Shaping a nanobody against a bacterial acylphosphatase

The target is a bacterial acylphosphatase, a small enzyme that hydrolyzes acyl phosphates. The site is a helical face and its neighboring strands.

Target sequence: MTIQNHRLHAFVSGKVQGVFYRASTEEQAKRIGLNGWVRNLTDGRVELVAVGDEDKLKQLLDWCYKGPENASVKDIHAVWDNTSEIYDDFKQRETC

Starting nanobody: EVQLVESGGGLVQPGGSLRLSCAASGFTSSDYAMAWFRQAPGKEREFVAESITPRVLIYGASVVGRFTMSRDDSKNTVYLQMNSLRAEDTAVYYCAALDRSSGRYPFAYWGQGTLVTVSS

Structure prediction before any mutation:
């Protein structure tokens, strides 16, 4: 049986704040059909959680590696998991 | 011809460590996402770790904090350092590769696997 609902929890470092990374991630996740959230961290990283089908999550992660035009992604560290978490949208969250 | 050859499997005690290697030939490993999967008898193949680039790393939740993936592109080799091994880690471990230029398709190349047995 193929597991259909997965959770990607990722931390993105580099030149990723002040370059529309959060907004672009939200747009991409919505276009792909993924729910979750994205936020800036005070240490300069971007943190995101996305939940959905495996293929859709891989599509989002491929975009995250590239980022929007003005971003320069240095590292991504992510955890892949199965989940019962439920999100009804994809949205930006406050910096913490 | 693309080939992936895993090595380093064996019998180890719980709490022990092993380092798996995957030697690649027929392609430049830096052009590919490289991954480890494992399959225990009677179970579905489980994602273990992926290195999309040397700096973009993804781990399965069951191994994060215990396993570390790395790449040595000068040797066309990827590694999986497995620490704090548990009986549940017993499986055949497979190396896999996906051409990054083609996007996120199913992994196109697979090794034959190397057996890791964790037993007291």
């Amino acid at each position: 049986m193929t597991i259909q609902n997965h959770r990607l929890h990722a931390f993105v470092s580099g030149k990723v704040q002040g370059v529309f990374y959060r907004a672009s991630t939200e747009e991409q996740a919505k276009r792909i059909g993924l729910n979750g959230w994205v936020r800036n961290l005070t240490d300069g990283r971007v943190e995101l959680v996305a939940v959905g089908d495996e293929d859709k999550l891989k599509q989002l992660l491929d975009w995250c590696y590239k980022g929007p035009e003005n971003a320069s992604v240095k590292d991504i560290h992510a955890v892949w998991d199965n989940t019962s978490e439920i999100y009804d949208d994809f949205k930006q969250r406050e910096t913490c | 011809e693309v080939q992936l050859v895993e090595s380093g499997g064996g019998l180890v005690q719980p709490g022990g460590s092993l380092r798996l290697s995957c030697a690649a030939s027929g392609f430049t490993s830096s052009d590919y996402a490289m991954a480890w999967f494992r399959q225990a008898p009677g179970k579905e193949r489980e994602f273990v770790a992926e290195s999309i680039t040397p700096r973009v790393l993804i781990y399965g939740a069951s191994v994060v904090g215990r396993f570390t993936m790395s790449r040595d592109d000068s040797k066309n080799t990827v590694y999986l350092q497995m620490n704090s091994l548990r009986a549940e880690d017993t499986a055949v471990y497979y190396c896999a590769a996906l051409d990054r230029s083609s996007g996120r398709y199913p992994f196109a190349y697979w090794g034959q696997g190397t057996l890791v047995t964790v037993s007291s």

All structures and binding outcomes here are computational predictions, not measurements. Numbering is sequential along each chain, with no antibody scheme.

At the start, the binder's CDR2 loop lies along a target strand. Binder R55, L57, Y59 and framework A61 form backbone hydrogen bonds with target I76, A78 and W80, while binder I52, T53, V56 and I58 pack against the helix at L61 or Y65. Each step changes the baseline, the best design so far.

Step 1. What does Y105W do in the binder's CDR3, where the tyrosine has no steady target contact?

Prediction: It scores above the start and becomes the baseline. W105 packs on target K58, and binder L57 gains contact with target H77. The larger ring probably reaches the hydrocarbon part of the lysine.

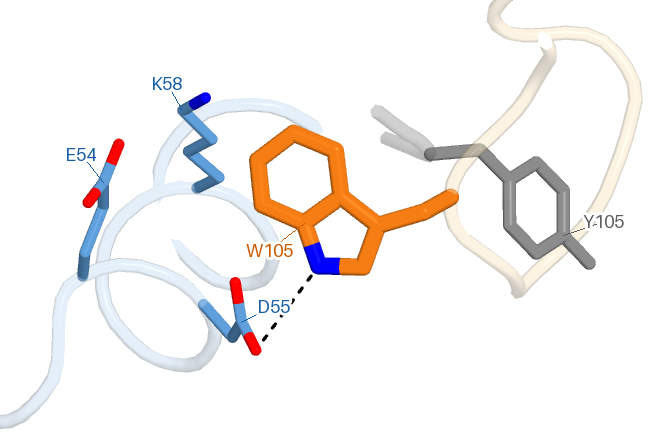
Y105W near target E54, D55 and K58, with the old side chain gray, the new one orange and target residues blue. The close-ups each come from a single predicted structure, whose polar contacts are dashed; the description keeps to bonds found in a majority of the models.

Step 2. What about I52M+R55E+R100L? Binder I52 packs on target L61 and Y65, R55 lies against K74 and D75 while bonding to I76, and R100 hydrogen-bonds to Y65.

Prediction: The variant scores far below the baseline, with no reliable binding pose. Leucine cannot make arginine's side-chain hydrogen bond, and glutamate may repel target D75, but the effects cannot be separated.

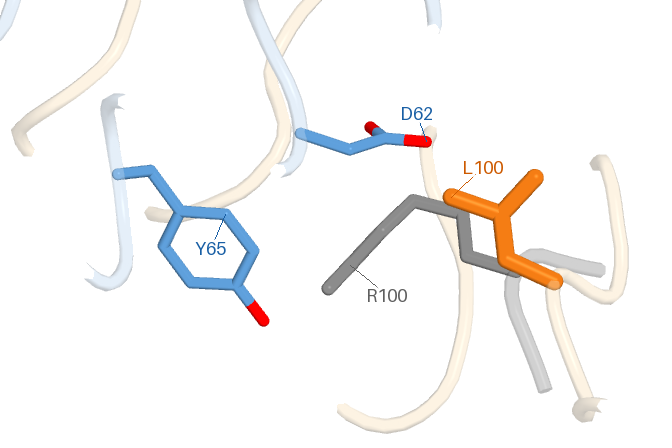
R100L near target D62 and Y65, overlaid on the earlier pose.

Step 3. How does I58F fare, given that the isoleucine sits against target L61, A78 and W80?

Prediction: Far below the baseline, and the model cannot place it confidently. A rigid ring is probably too bulky for this hydrophobic recess between helix and strand.

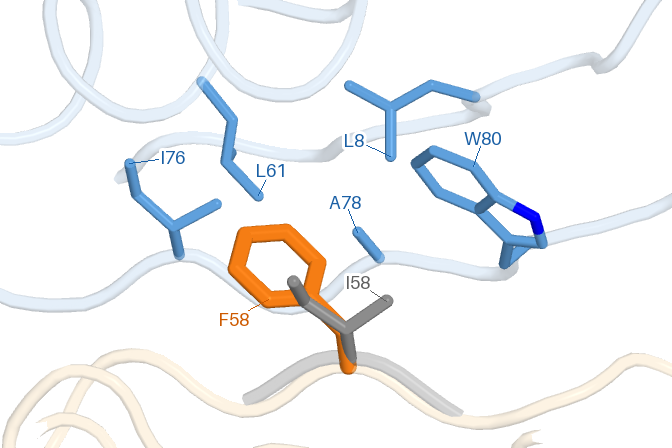
I58F among target L8, L61, I76, A78 and W80, overlaid on the earlier pose.

Step 4. And I58V, which shortens that same isoleucine by one carbon?

Prediction: It scores about level with the baseline, which stays. Valine keeps target A78 and W80 but loses L61, apparently at little cost in this design.

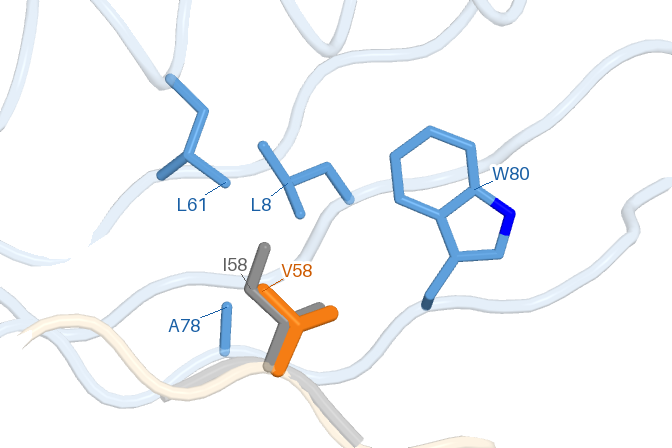
I58V among target L8, L61, A78 and W80.

Step 5. What follows from L57F+Y59F+R100L? Binder L57 and Y59 pair with the target strand, L57 also packs on H77, and R100 bonds to Y65.

Prediction: The score falls far below the baseline, leaving no dependable pose. R100L is shared with step 2, which makes it a suspect, though either phenylalanine could contribute.

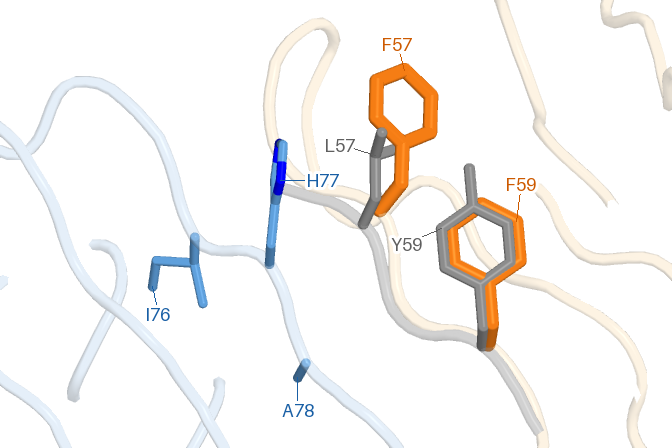
Y59F and L57F near target I76, H77 and A78, overlaid on the earlier pose.

Step 6. What happens with R55N+D99R+P106E? Binder R55 touches target K74, D75 and the I76 backbone, while D99 and P106 have no steady contact.

Prediction: This design scores far above the baseline and replaces it. N55 keeps D75 and the I76 bond but leaves K74, and R99 and E106 make no steady contact. Binder G103 gains a backbone hydrogen bond to target D62, W105 adds E54 and W80, and L57 loses H77. CDR3 may settle closer to the helix, or removing a positive charge beside K74 may help. No single substitution can be credited.

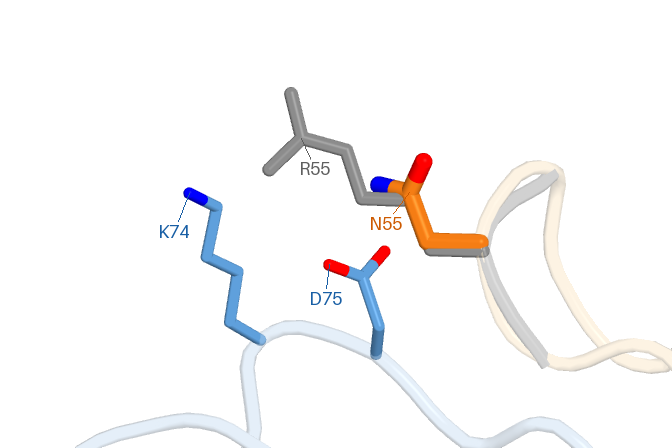
R55N beside target K74 and D75.

Step 7. What does W105L do, now that the tryptophan packs on target E54, K58 and W80?

Prediction: It lands far below the new baseline, without a trustworthy pose. Leucine is hydrophobic too, but probably cannot span the surface that the broad ring covers.

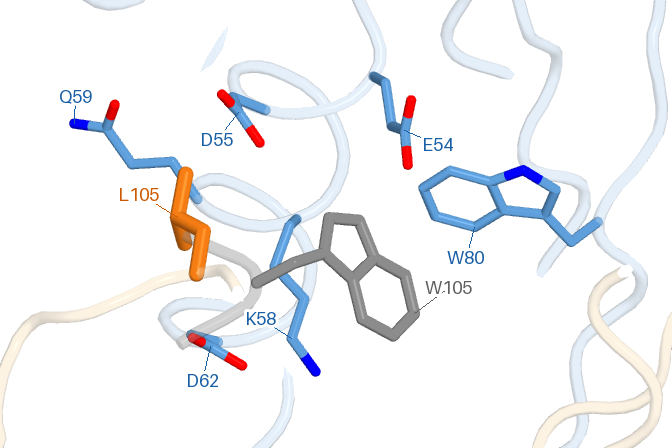
W105L near target E54, K58 and W80, overlaid on the earlier pose.

Step 8. How about L98S, at a CDR3 leucine that only grazes target K58?

Prediction: The variant scores below the baseline. Serine has no steady target contact, and the bond from binder G103 to target D62 disappears. Leucine may help hold the loop in shape.

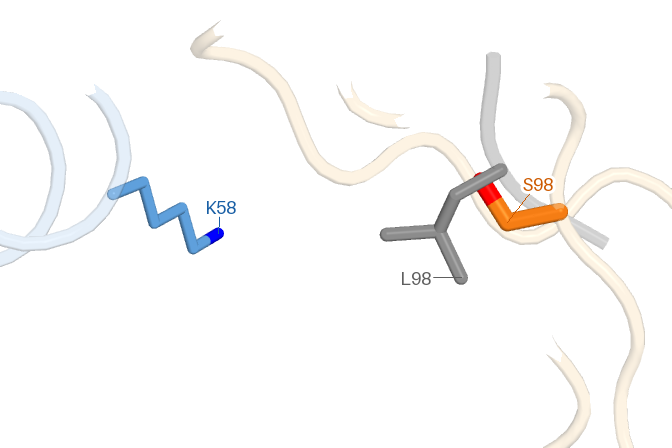
L98S near target K58.

Step 9. What comes of G103I, where the glycine's backbone bonds to target D62?

Prediction: A score far below the baseline, and no convincing pose. Glycine allows backbone angles that a branched residue resists, and the loop may need them to reach D62.

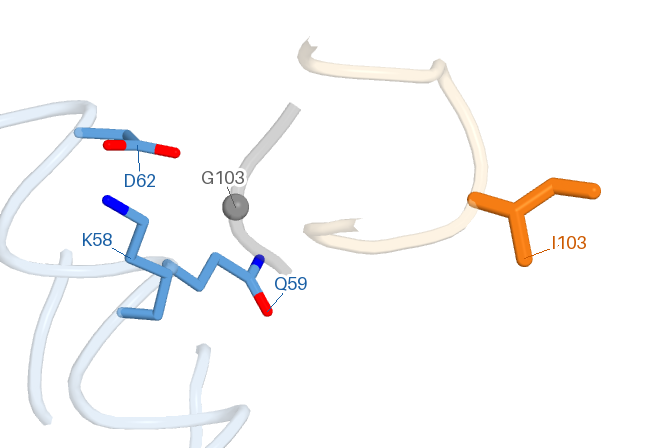
G103I near target K58, Q59 and D62, overlaid on the earlier pose.

Step 10. And G103T, which puts a smaller, polar side chain at that D62 contact?

Prediction: This also scores far below the baseline, with its placement uncertain. Threonine branches next to the backbone as isoleucine does, so shape may matter more than polarity.

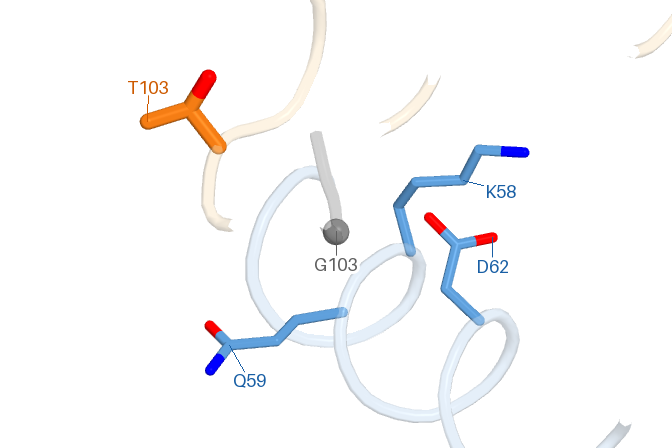
G103T near target K58, Q59 and D62, overlaid on the earlier pose.

Step 11. How does I58V fare on the current baseline, where isoleucine still touches target L61, A78 and W80?

Prediction: This time it scores below the baseline. Valine again loses L61. Binder N55 gains a hydrogen bond to target D75, but G103 loses its bond to D62. That bond was absent from the baseline of step 4, which may explain the different outcomes.

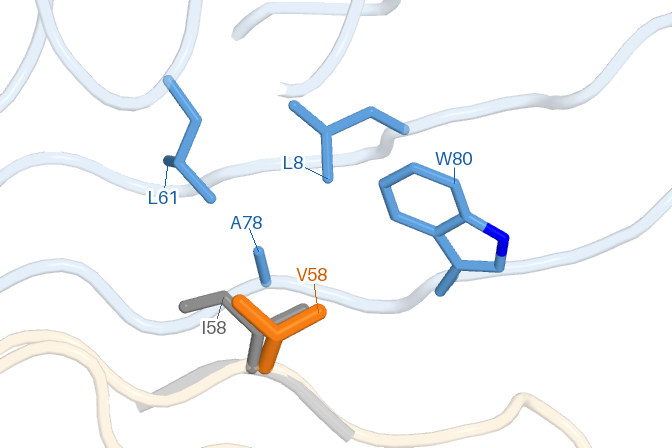
I58V beside target L8, L61, A78 and W80.

Step 12. What does R100I do, with the arginine now just brushing target Y65?

Prediction: It drops far below the baseline and yields no reliable pose. So light a contact does not explain the loss. Arginine may support the loop or complement the helix's acidic residues.

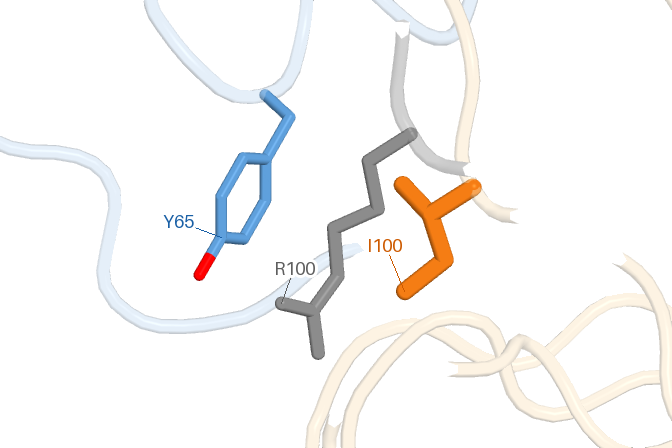
R100I near target Y65.

Step 13. What about L98D, placing an acid where leucine lightly touches target K58?

Prediction: The design scores below the baseline. Aspartate forms no salt bridge or other steady contact, binder I52 loses target Y65, and G103 loses D62. As with serine, a short polar residue seems to support the loop less well.

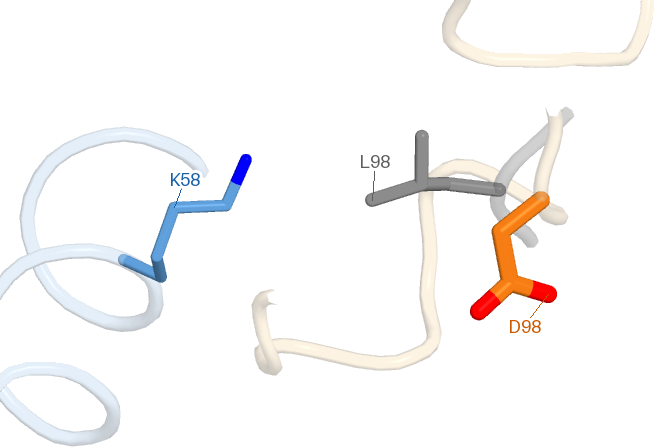
L98D near target K58.

Step 14. How does L57D behave, given that leucine bonds through its backbone to target I76 and A78?

Prediction: It scores far below the baseline, and the pose is unresolved. Side chains matter even at backbone contacts: aspartate is a poor strand former and may disrupt the pairing.

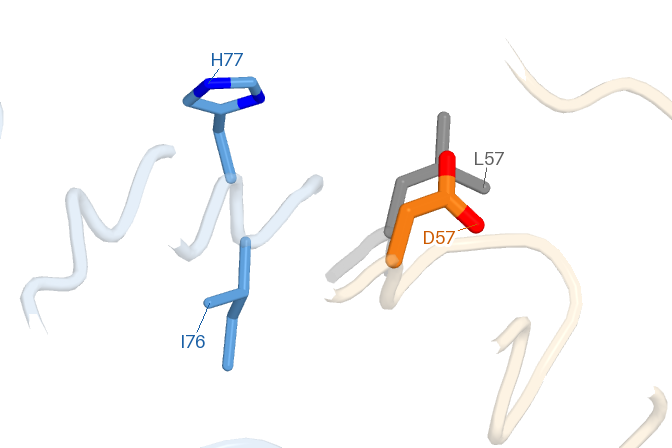
L57D beside target I76 and H77.

Step 15. What results from L98E+R104Y+W105D? Binder L98 grazes target K58, R104 skims D55, K58 and D62, and W105 packs on E54, K58 and W80.

Prediction: Far below the baseline, with no credible pose. Losing the tryptophan and making the loop more negative beside an acidic helix are both plausible causes.

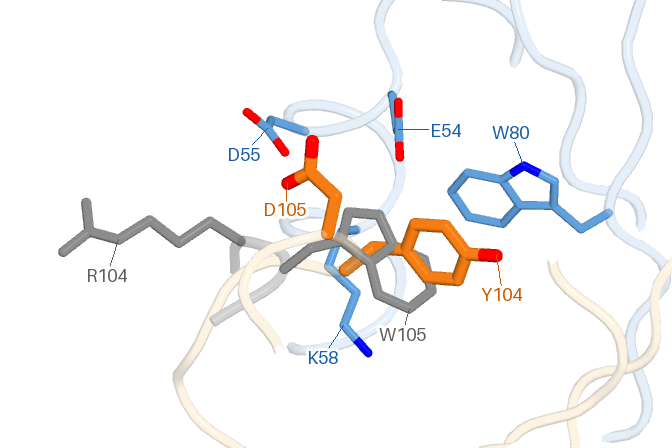
W105D and R104Y near target E54, D55, K58 and W80, overlaid on the earlier pose.

Step 16. And V56A+R100Y+G103S? Binder V56 packs on target Y65 and I76, R100 brushes Y65, and G103 bonds to D62.

Prediction: The combination scores far below the baseline and cannot be placed with confidence. Alanine offers less packing surface, and the other two positions have proved sensitive alone, so the blame may be shared.

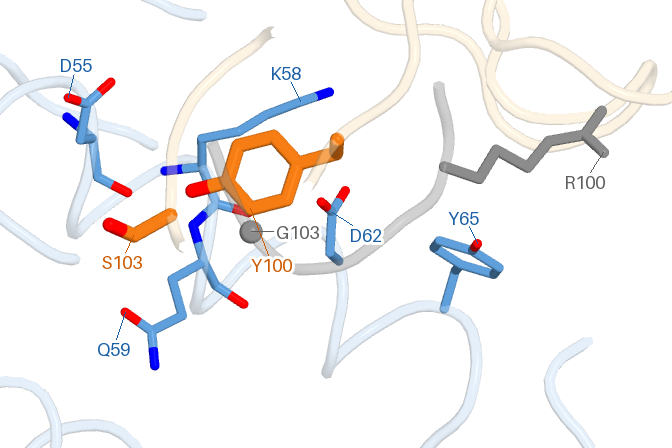
R100Y and G103S near target D62 and Y65, overlaid on the earlier pose.

Step 17. What does I58F+G103Y+W105Q do? Binder I58 sits against target L61, A78 and W80, G103 bonds to D62, and W105 covers E54, K58 and W80.

Prediction: It finishes far below the baseline, lacking a dependable pose. I58F alone had that effect in step 3, so the other substitutions are hard to judge.

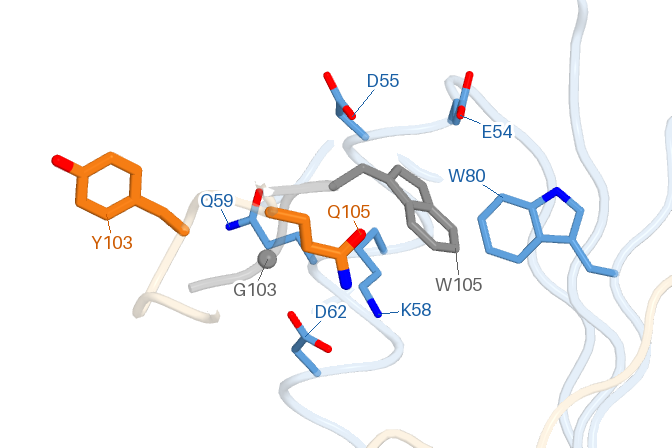
W105Q and G103Y near target E54, K58, D62 and W80, overlaid on the earlier pose.

Step 18. How about V56I+G103Y+W105R? Binder V56 touches target Y65 and I76, G103 bonds to D62, and W105 rests on E54, K58 and W80.

Prediction: It scores below the baseline but retains a pose. I56 adds target L61, and binder N55 packs on and hydrogen-bonds to Y65, which I52 loses. Y103 gives up D62 and only grazes D55. R105 forms a salt bridge with E54 but sits near the like charge of K58. The new contacts apparently do not offset the lost bond and ring packing.

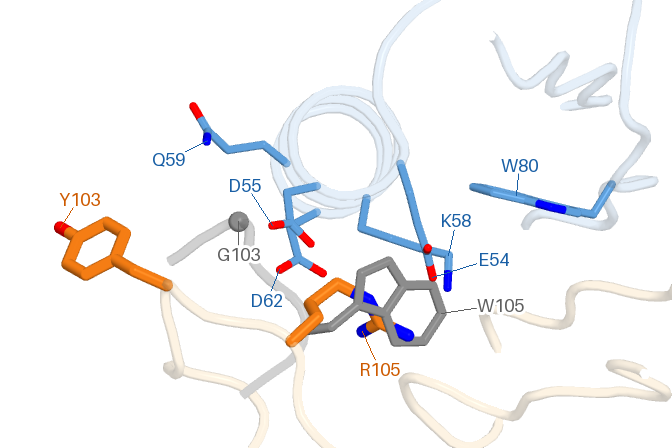
W105R and G103Y near target E54, D55, K58 and D62.

Step 19. What happens with N55K+Y59F+R104G? Binder N55 contacts target D75 and I76, Y59 pairs with A78 and W80, and R104 skims D55, K58 and D62.

Prediction: The variant scores far below the baseline. K55 adds target Y65, the strand pairing survives, and binder R100 gains a salt bridge with D62. However, G104 has no steady contact, I52 loses Y65, G103 loses D62, and W105 loses E54. A shifted CDR3 is a plausible cause, though no substitution is isolated.

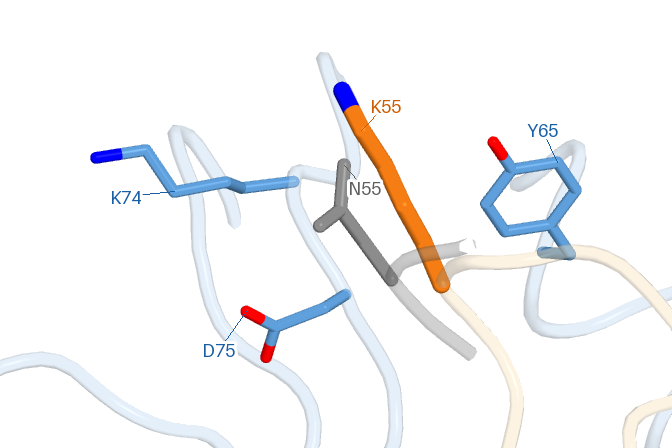
N55K near target Y65, K74 and D75.

The best design is the one from step 6, carrying R55N+D99R+Y105W+P106E. It scores far above the start, with moderate confidence in its predicted interface.

Final sequence: EVQLVESGGGLVQPGGSLRLSCAASGFTSSDYAMAWFRQAPGKEREFVAESITPNVLIYGASVVGRFTMSRDDSKNTVYLQMNSLRAEDTAVYYCAALRRSSGRWEFAYWGQGTLVTVSS

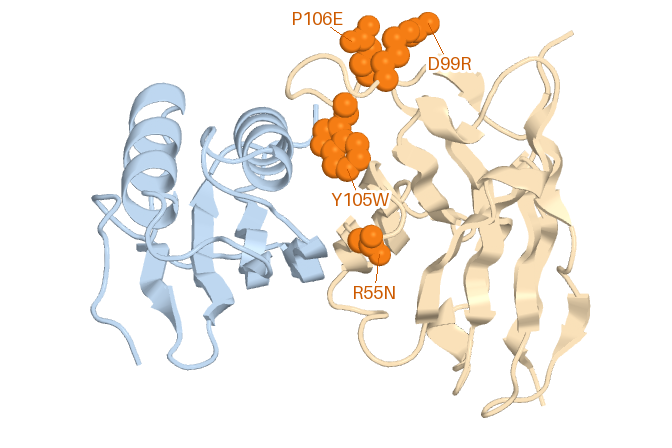
The final complex, with the target pale blue, the binder pale orange and side chains changed from the start as orange spheres.

Against this target, the predictions favor a binder that pairs its backbone with target I76, A78 and W80 through positions 55, 57, 59 and 61, with leucine preferred to aspartate at 57. Binder I52, V56 and I58 supply hydrophobic packing around target L61, Y65, I76 and A78. Isoleucine suits 58 best, as phenylalanine seems too large and valine can fall short. In the final model, binder F47 and V64 also pack on target W80 and V79, and binder E50 forms a salt bridge with K58.

On the helix, the predictions favor a broad tryptophan ring at binder 105 and glycine at 103, bonded to target D62. They also favor keeping L98 and R100 despite their light contacts, while N55, R99 and E106 are supported only as a set. The changes to avoid are branched residues at 103, short polar ones at 98, aliphatic ones at 100, and giving up the ring at 105.